The target was damage-inducible protein DinB from Chloroflexota, shown here as a sequence that may be only one domain of the whole protein. Its name reflects a family first known from genes switched on by DNA damage.

Target sequence: MDDPIATAWQTHGRLNLEFVAAIPAEALAARLNDKGRSVGAILAHLHHNRLAWLEPAAPDLMAGVAKVDKEGMVDTAVLLTALPTSADAIAALLTRSLAAGGKVKGFGGQAASFFGYLVAHESYHHGEIGLILGHTGFALDNKTAYGLWNWK

The site was mostly helical. On the target, Pro4, Ile5, Ala8, Ala112 and Phe115 formed a greasy patch near the N-terminus, bordered by the acidic Asp2 and Asp3. A middle stretch ran through Ala120, Tyr124, Gly127 and Leu131, and an aromatic end was built from Tyr146, Leu148, Trp149 and Trp151. The binder was a minibinder of 92 residues, with long helix 3 lying across much of this surface and helix 4 covering the tryptophans.

Starting binder sequence: MSDDFDDDEEFDIRPLTEEEFKAIMRRFDDLRDRLEEKYEEVKGDKRKADEVLVAIAILHGKKLYLKQLHKGGVNIPVKMIDNFIEYLEEFL

Structures and outcomes alike were computed: a prediction model's view of the interface, not a laboratory assay, settled every comparison. Each design below was made from the current lead, which at first was the starting binder.

The first design carried Phe28→Leu in helix 2 and Met80→Glu in helix 4. Together, when placed in the current lead, they were predicted to shift binding to the target strongly in the unfavorable direction, so the lead stayed. Phe28 had rested on the target's Trp149, and Met80 on Trp149 and Asn150; the model could not place either replacement reliably. A charged glutamate probably suited the tryptophan surface poorly, though the pair cannot be separated.

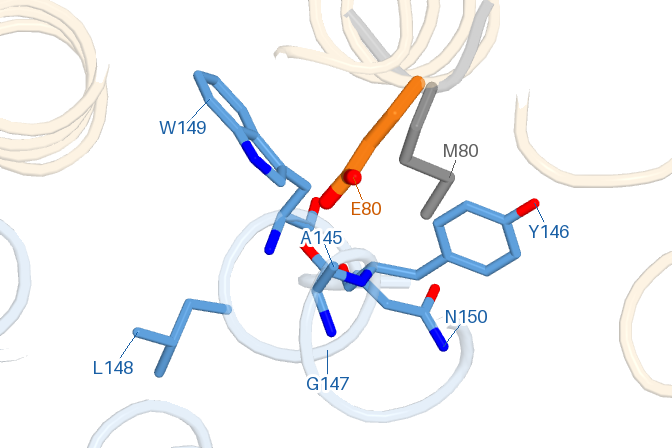
Met80→Glu laid onto the earlier design's pose, near target residues Tyr146, Trp149 and Asn150, with the old side chain gray, the new one orange and the target blue. These views use one predicted model apiece and draw its polar contacts as dashes; the text counts only contacts that most of the models share.

The second design carried Asp7→Leu in helix 1. Following this edit, the binder–target complex showed much impaired predicted binding, and the lead was kept. Asp7 had made no steady contact with the target, and Leu7 had no dependable position in the model. The contacts therefore do not explain the loss.

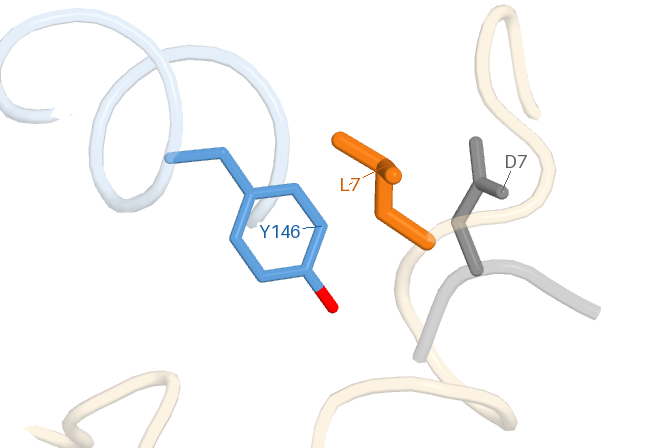
Asp7→Leu on the binder, with target residue Tyr146.

The third design carried Asp7→Phe in helix 1 and Ile58→Val in helix 3. This variant was predicted to leave the binder far better able to bind the target, and it became the current lead. Where Asp7 had touched nothing steadily, Phe7 lay against the target's Asn142, Lys143 and Tyr146. Val58 kept the contact with Trp151 that Ile58 had made, and the unchanged Asp50 gained one with Pro4. The broad aromatic ring at position 7 may have supplied useful new surface, but the two edits were not tested apart.

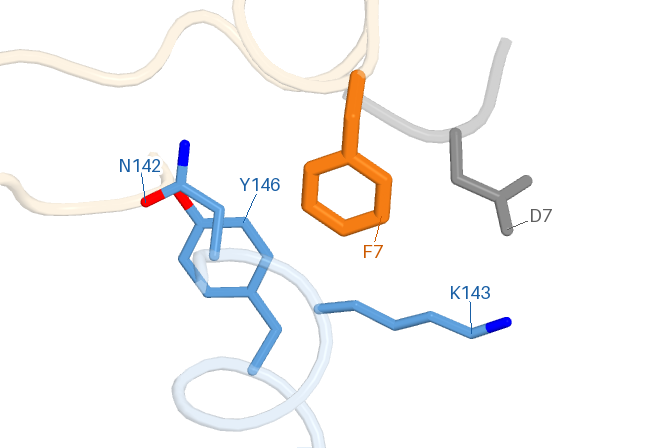
Asp7→Phe on the binder, with target residues Asn142, Lys143 and Tyr146.

The fourth design carried Leu64→Phe in helix 3. Measured against the current lead, it was predicted to underperform by a wide margin, and the lead stood. Leu64 had sat against the target's Ala120 and Tyr124, whereas Phe64 could not be positioned with confidence. The larger ring was perhaps too bulky for this spot.

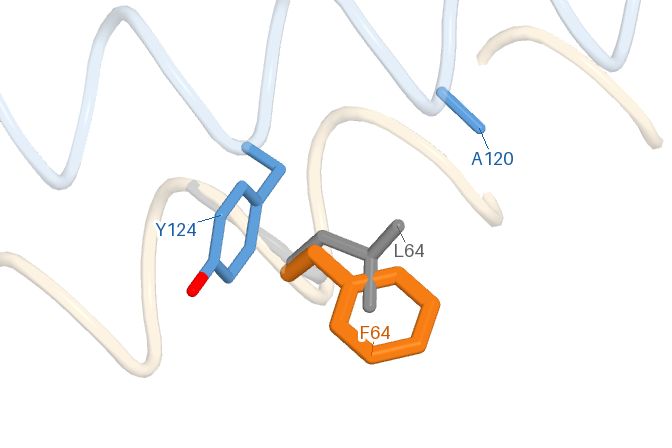
Leu64→Phe on the binder, with target residues Ala120 and Tyr124.

The fifth design carried Gly72→Leu near the end of helix 3. When placed in the current lead, this edit was predicted to shift binding to the target sharply for the worse, so it was not carried forward. The backbone of Gly72 had formed a hydrogen bond to the target's His135, and no trustworthy placement of Leu72 emerged. Glycine has no side chain, so the added bulk may have been hard to fit so close to the target.

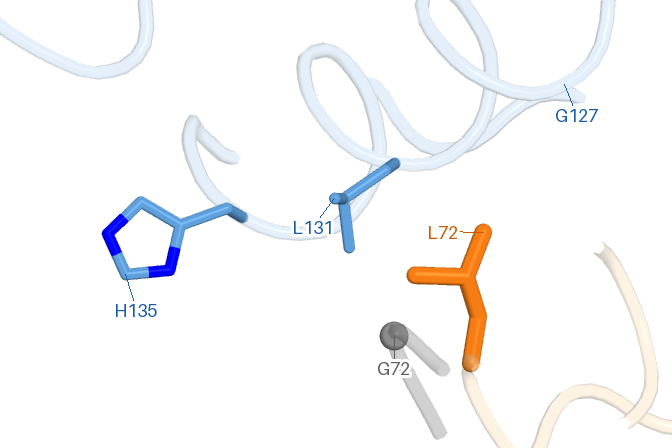
Gly72→Leu on the binder, with target residues Gly127, Leu131 and His135.

The sixth design carried Ile13→Val in a loop and Ile81→Met in helix 4. Following these edits, the complex showed much impaired predicted binding, and the lead remained. Ile13 had rested on the target's Asn142 and Tyr146; Val13 kept only a marginal touch on Asn142. Met81 held the old contact with Trp149 and added Tyr146. The smaller side chain at position 13 may have given up useful contact, but position 81 changed as well.

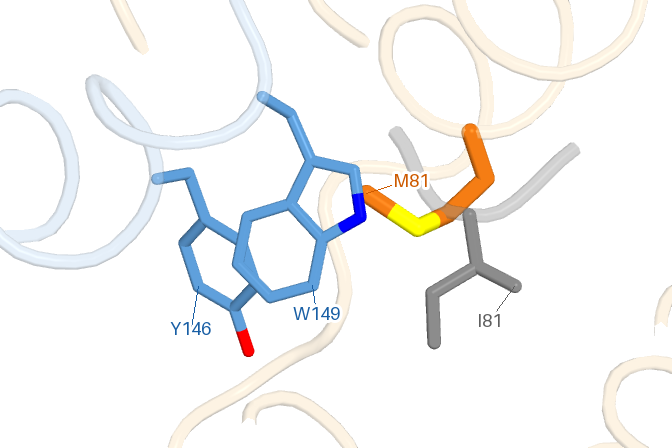
Ile81→Met on the binder, with target residues Tyr146 and Trp149.

The seventh design carried Lys62→Pro in helix 3 and Ile81→Val in helix 4. This variant was thought, on the prediction, to leave the binder far less able to bind the target, and the lead was unchanged. The side chain of Lys62 had hydrogen-bonded to the backbone of the target's Leu148 and lain against Trp149, which Ile81 also touched. Neither new residue could be located reliably. Proline tends to disrupt helices, a likely contributor here.

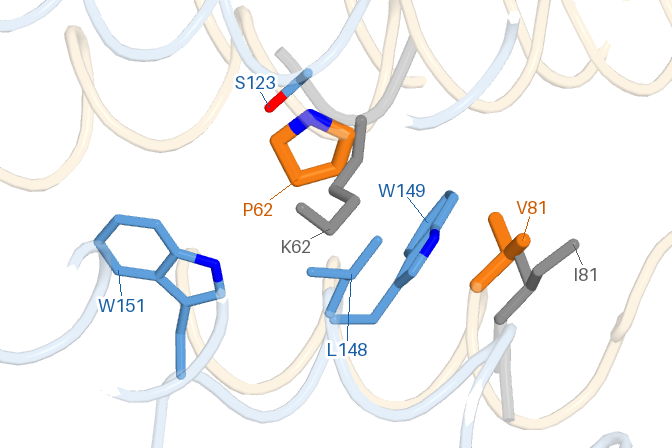
Lys62→Pro and Ile81→Val on the binder, with target residues Ser123, Leu148, Trp149 and Trp151.

The eighth design carried Tyr65→Arg and Gln68→Phe, both in helix 3. Set against the current lead, it was predicted to fall far short, and the lead held. Tyr65 had covered the target's His126, Gly127, Leu148 and Trp149, while Gln68 had met Tyr124 and Gly127. The model settled on no firm position for either replacement. Arginine brought a positive charge where a largely nonpolar surface had been covered by an aromatic ring, which may have hurt, though Phe68 could equally be responsible.

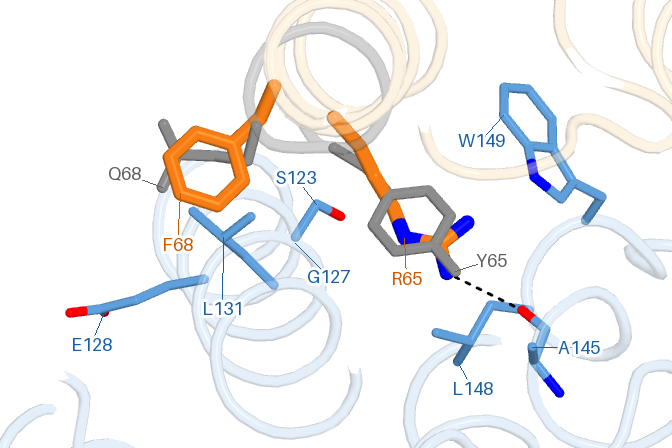
Tyr65→Arg and Gln68→Phe on the binder, with target residues Ser123, Gly127, Leu148 and Trp149.

The ninth design carried Phe84→Met in helix 4. When placed in the current lead, this edit was predicted to shift binding strongly away from the target, and Phe84 was retained. Phe84 had rested on the target's Trp149, while the pose of Met84 was too uncertain to read. Since this was the only edit, the loss suggests that an aromatic ring matters beside that tryptophan.

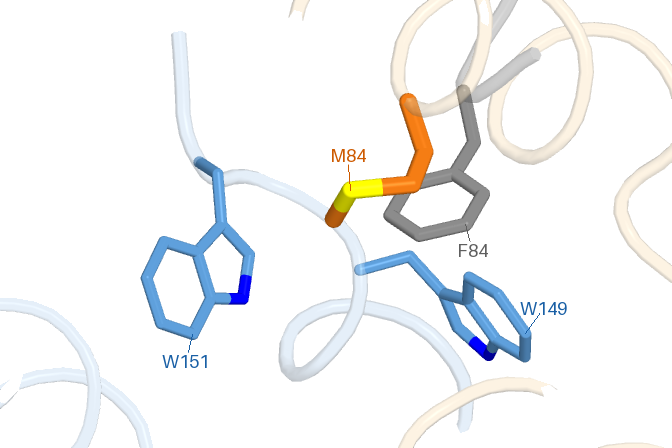
Phe84→Met on the binder, with target residues Trp149 and Trp151.

The tenth design carried Leu66→Ile in helix 3 and Ile81→Tyr in helix 4. Following these edits, the complex showed much impaired predicted binding, and neither was kept. Both original residues had lain against the target's Trp149, and both replacements lacked a credible placement. Reshaping two neighbors of one tryptophan may have upset the fit, but the design does not say which edit mattered more.

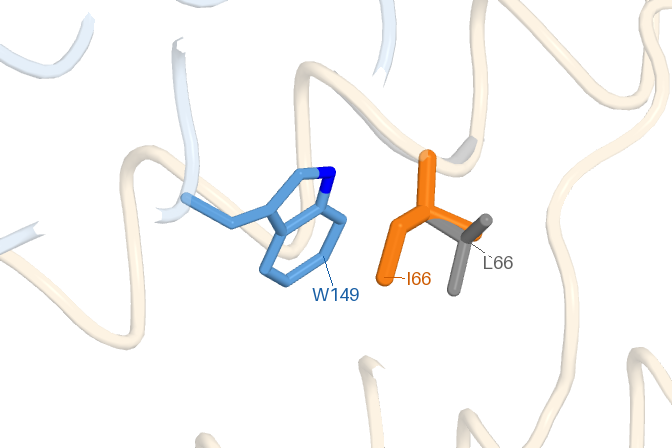
Leu66→Ile on the binder, with target residue Trp149.

The eleventh design carried Lys62→Met in helix 3. This variant was predicted to leave the binder far better able to bind the target, and it became the current lead. The lysine's hydrogen bond to the backbone of Leu148 disappeared, but Met62 lay against both Leu148 and Trp149. Elsewhere, Val58 gained contact with the target's Phe115 and Phe84 with Trp151. An uncharged, greasy side chain probably suited these nonpolar neighbors better than lysine did.

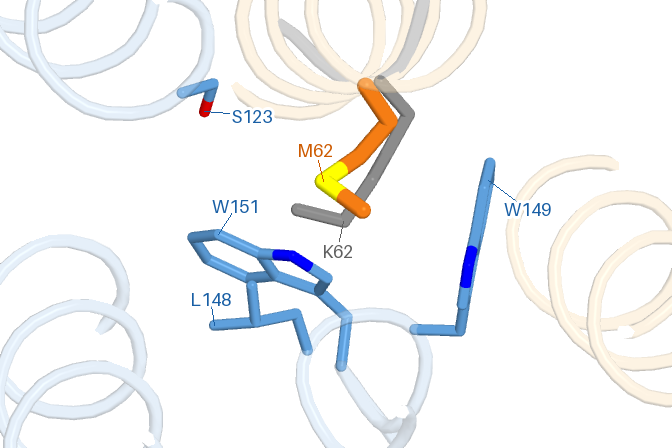
Lys62→Met on the binder, with target residues Leu148, Trp149 and Trp151.

The twelfth design carried Phe7→Ile in helix 1 and Gly61→Met in helix 3. In standing against the current lead, it was predicted to rank far lower, and the lead was kept. Phe7 had covered the target's Asn142, Lys143 and Tyr146, and Gly61 had only grazed Val119, Ala120 and Ser123. Neither replacement settled into a believable pose. Losing the ring at 7 and adding bulk at 61 are both plausible causes, and they remain entangled.

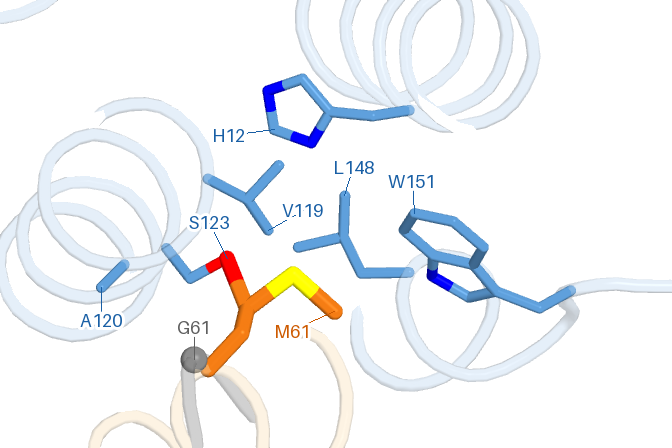
Gly61→Met on the binder, with target residues Val119, Ala120 and Ser123.

The thirteenth design carried Val54→Ile and Leu66→Arg, both in helix 3. When placed in the current lead, they were predicted to shift binding to the target heavily in the unfavorable direction, and the lead stayed. Val54 had nestled against the target's Ile5, Ala8 and Phe115, and Leu66 against Trp149; the new contacts could not be read with confidence. A charged arginine in place of a greasy leucine may have been costly, but Ile54 was changed at the same time.

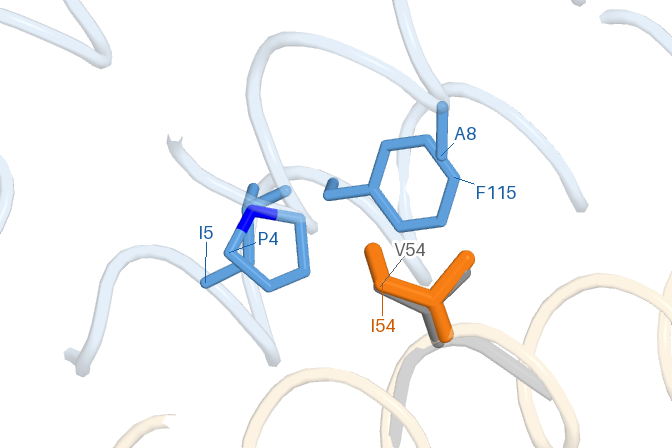
Val54→Ile laid onto the earlier design's pose, with target residues Pro4, Ile5, Ala8 and Phe115.

The fourteenth design carried Asp4→Gln in the N-terminal loop and Arg47→His in helix 3. Following these edits, the complex showed plainly improved predicted binding, and the design became the current lead. Neither Asp4 nor Gln4 touched the target steadily. His47 reproduced what Arg47 had done, with a side-chain hydrogen bond to the backbone of Asp2 and contact with Pro4. The contacts do not account for the gain.

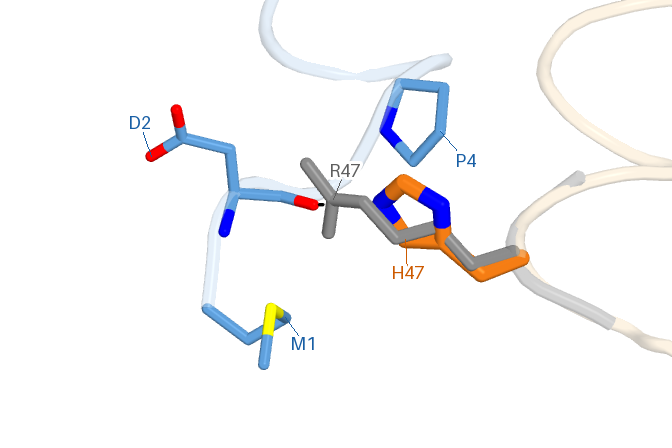
Arg47→His on the binder, with target residues Met1, Asp2 and Pro4.

The fifteenth design carried Met62→Pro in helix 3. This variant was predicted to leave the binder far less able to bind the target, and Met62 was retained. Met62 had rested on the target's Leu148 and Trp149, and Pro62 had no secure placement. With no other edit present, proline's poor fit within a helix is the likeliest reason.

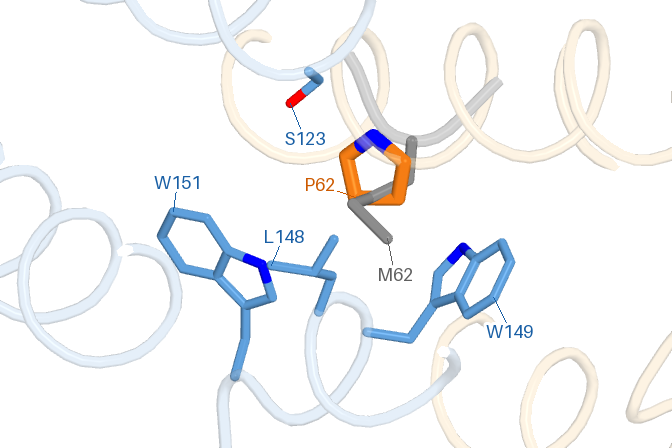
Met62→Pro on the binder, with target residues Ser123, Leu148, Trp149 and Trp151.

The sixteenth design carried Tyr65→Met in helix 3 and Tyr87→Trp in helix 4. Beside the current lead, it was predicted to perform about equally, so the lead was not replaced. Met65 kept all of Tyr65's contacts, with the target's Ser123, His126, Gly127, Leu148 and Trp149, and Trp87 kept those of Tyr87 with Trp151 and Lys152. Leu69 gained Gly127 and Met80 gained Asn150. The preserved contacts fit the level result.

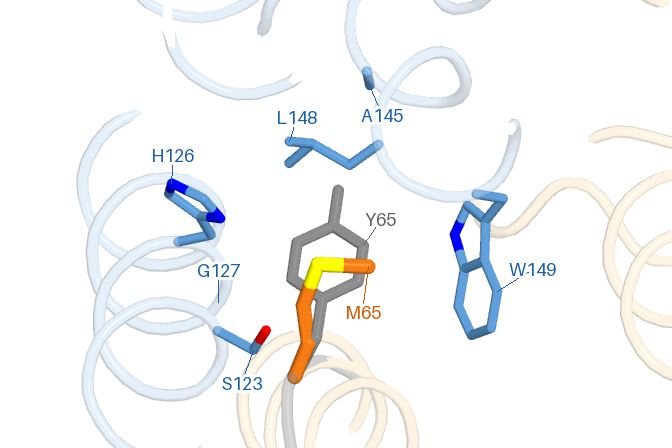
Tyr65→Met on the binder, with target residues Ser123, His126, Gly127, Leu148 and Trp149.

The seventeenth design carried Lys46→Ile and Leu66→His, both in helix 3. When placed in the current lead, these edits were predicted to shift binding to the target markedly for the worse, and they were dropped. Lys46 had made only a fringe contact with the target's Leu98, while Leu66 had lain on Trp149. Neither new side chain was placed convincingly. The more polar histidine may have suited the tryptophan less well, although the pairing leaves this open.

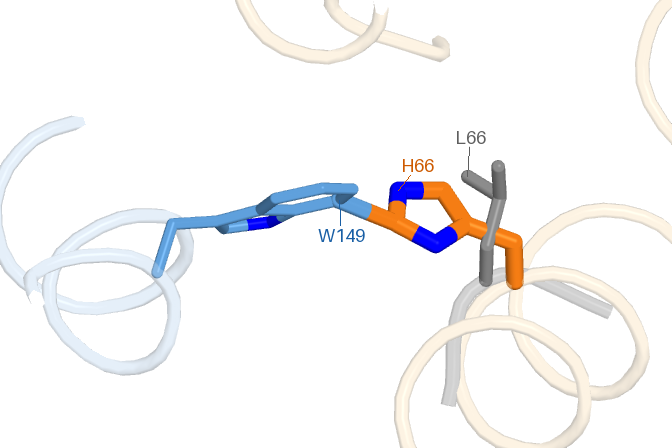
Leu66→His on the binder, with target residue Trp149.

The eighteenth design carried Ile81→Val in helix 4. Following this edit, the complex showed much impaired predicted binding, and the lead was unchanged. Val81 still touched the target's Trp149, as Ile81 had, but the binder's Ile13 lost its contact with Tyr146. The smaller valine perhaps filled the space less well, a modest change for so large a predicted loss.

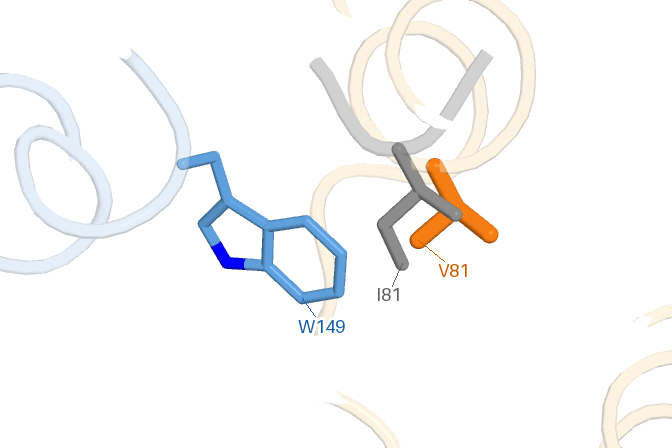
Ile81→Val on the binder, with target residue Trp149.

The overall best was therefore the fourteenth design, predicted to be far better than the starting binder. It carried Asp4→Gln, Asp7→Phe, Arg47→His, Ile58→Val and Lys62→Met.

Final binder sequence: MSDQFDFDEEFDIRPLTEEEFKAIMRRFDDLRDRLEEKYEEVKGDKHKADEVLVAIAVLHGMKLYLKQLHKGGVNIPVKMIDNFIEYLEEFL

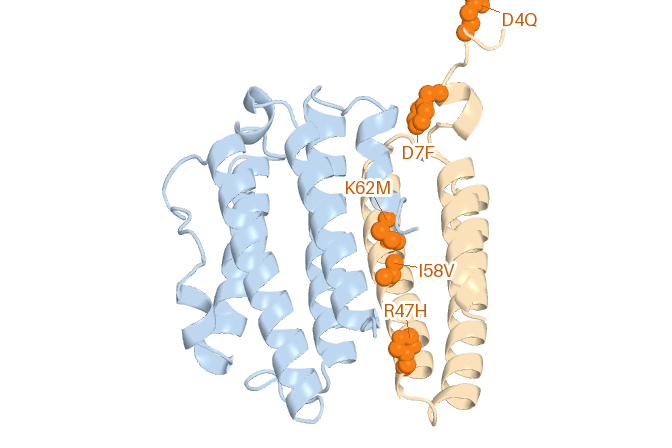
The whole final complex, with the target pale blue, the binder pale orange and the side chains that differ from the start shown as orange spheres.

Taken together, the predictions favored a binder that covered this target's nonpolar helical surface with closely fitted, mostly uncharged side chains. Around the target's Leu148 and Trp149, position 62 favored methionine over lysine and did not tolerate proline. Phe84 was best left aromatic, and Ile81 was best left alone, since even valine by itself was costly. Leu66 also appeared worth keeping: isoleucine, arginine and histidine all accompanied losses, though always beside a second edit. Position 65 seemed to accept tyrosine or methionine, while arginine there came with a loss shared with Phe68.

Near the target's Asn142, Lys143 and Tyr146, phenylalanine at position 7 was favored. Leucine failed there alone and isoleucine failed alongside another edit, so greasiness by itself did not seem to be enough. Along the middle of helix 3, Leu64 and Gly72 were best not enlarged, and the same caution may apply to Gly61 and Val54, whose edits were never isolated. At the N-terminal patch, a side chain at position 47 that could hydrogen-bond to the backbone of Asp2 and rest on Pro4 was compatible with the best design, whether arginine or histidine; the benefit of histidine remained tied to the edit at position 4. The main things to avoid were proline within helix 3, extra bulk where the helix ran close to the target, and, more tentatively, charge set against the tryptophans.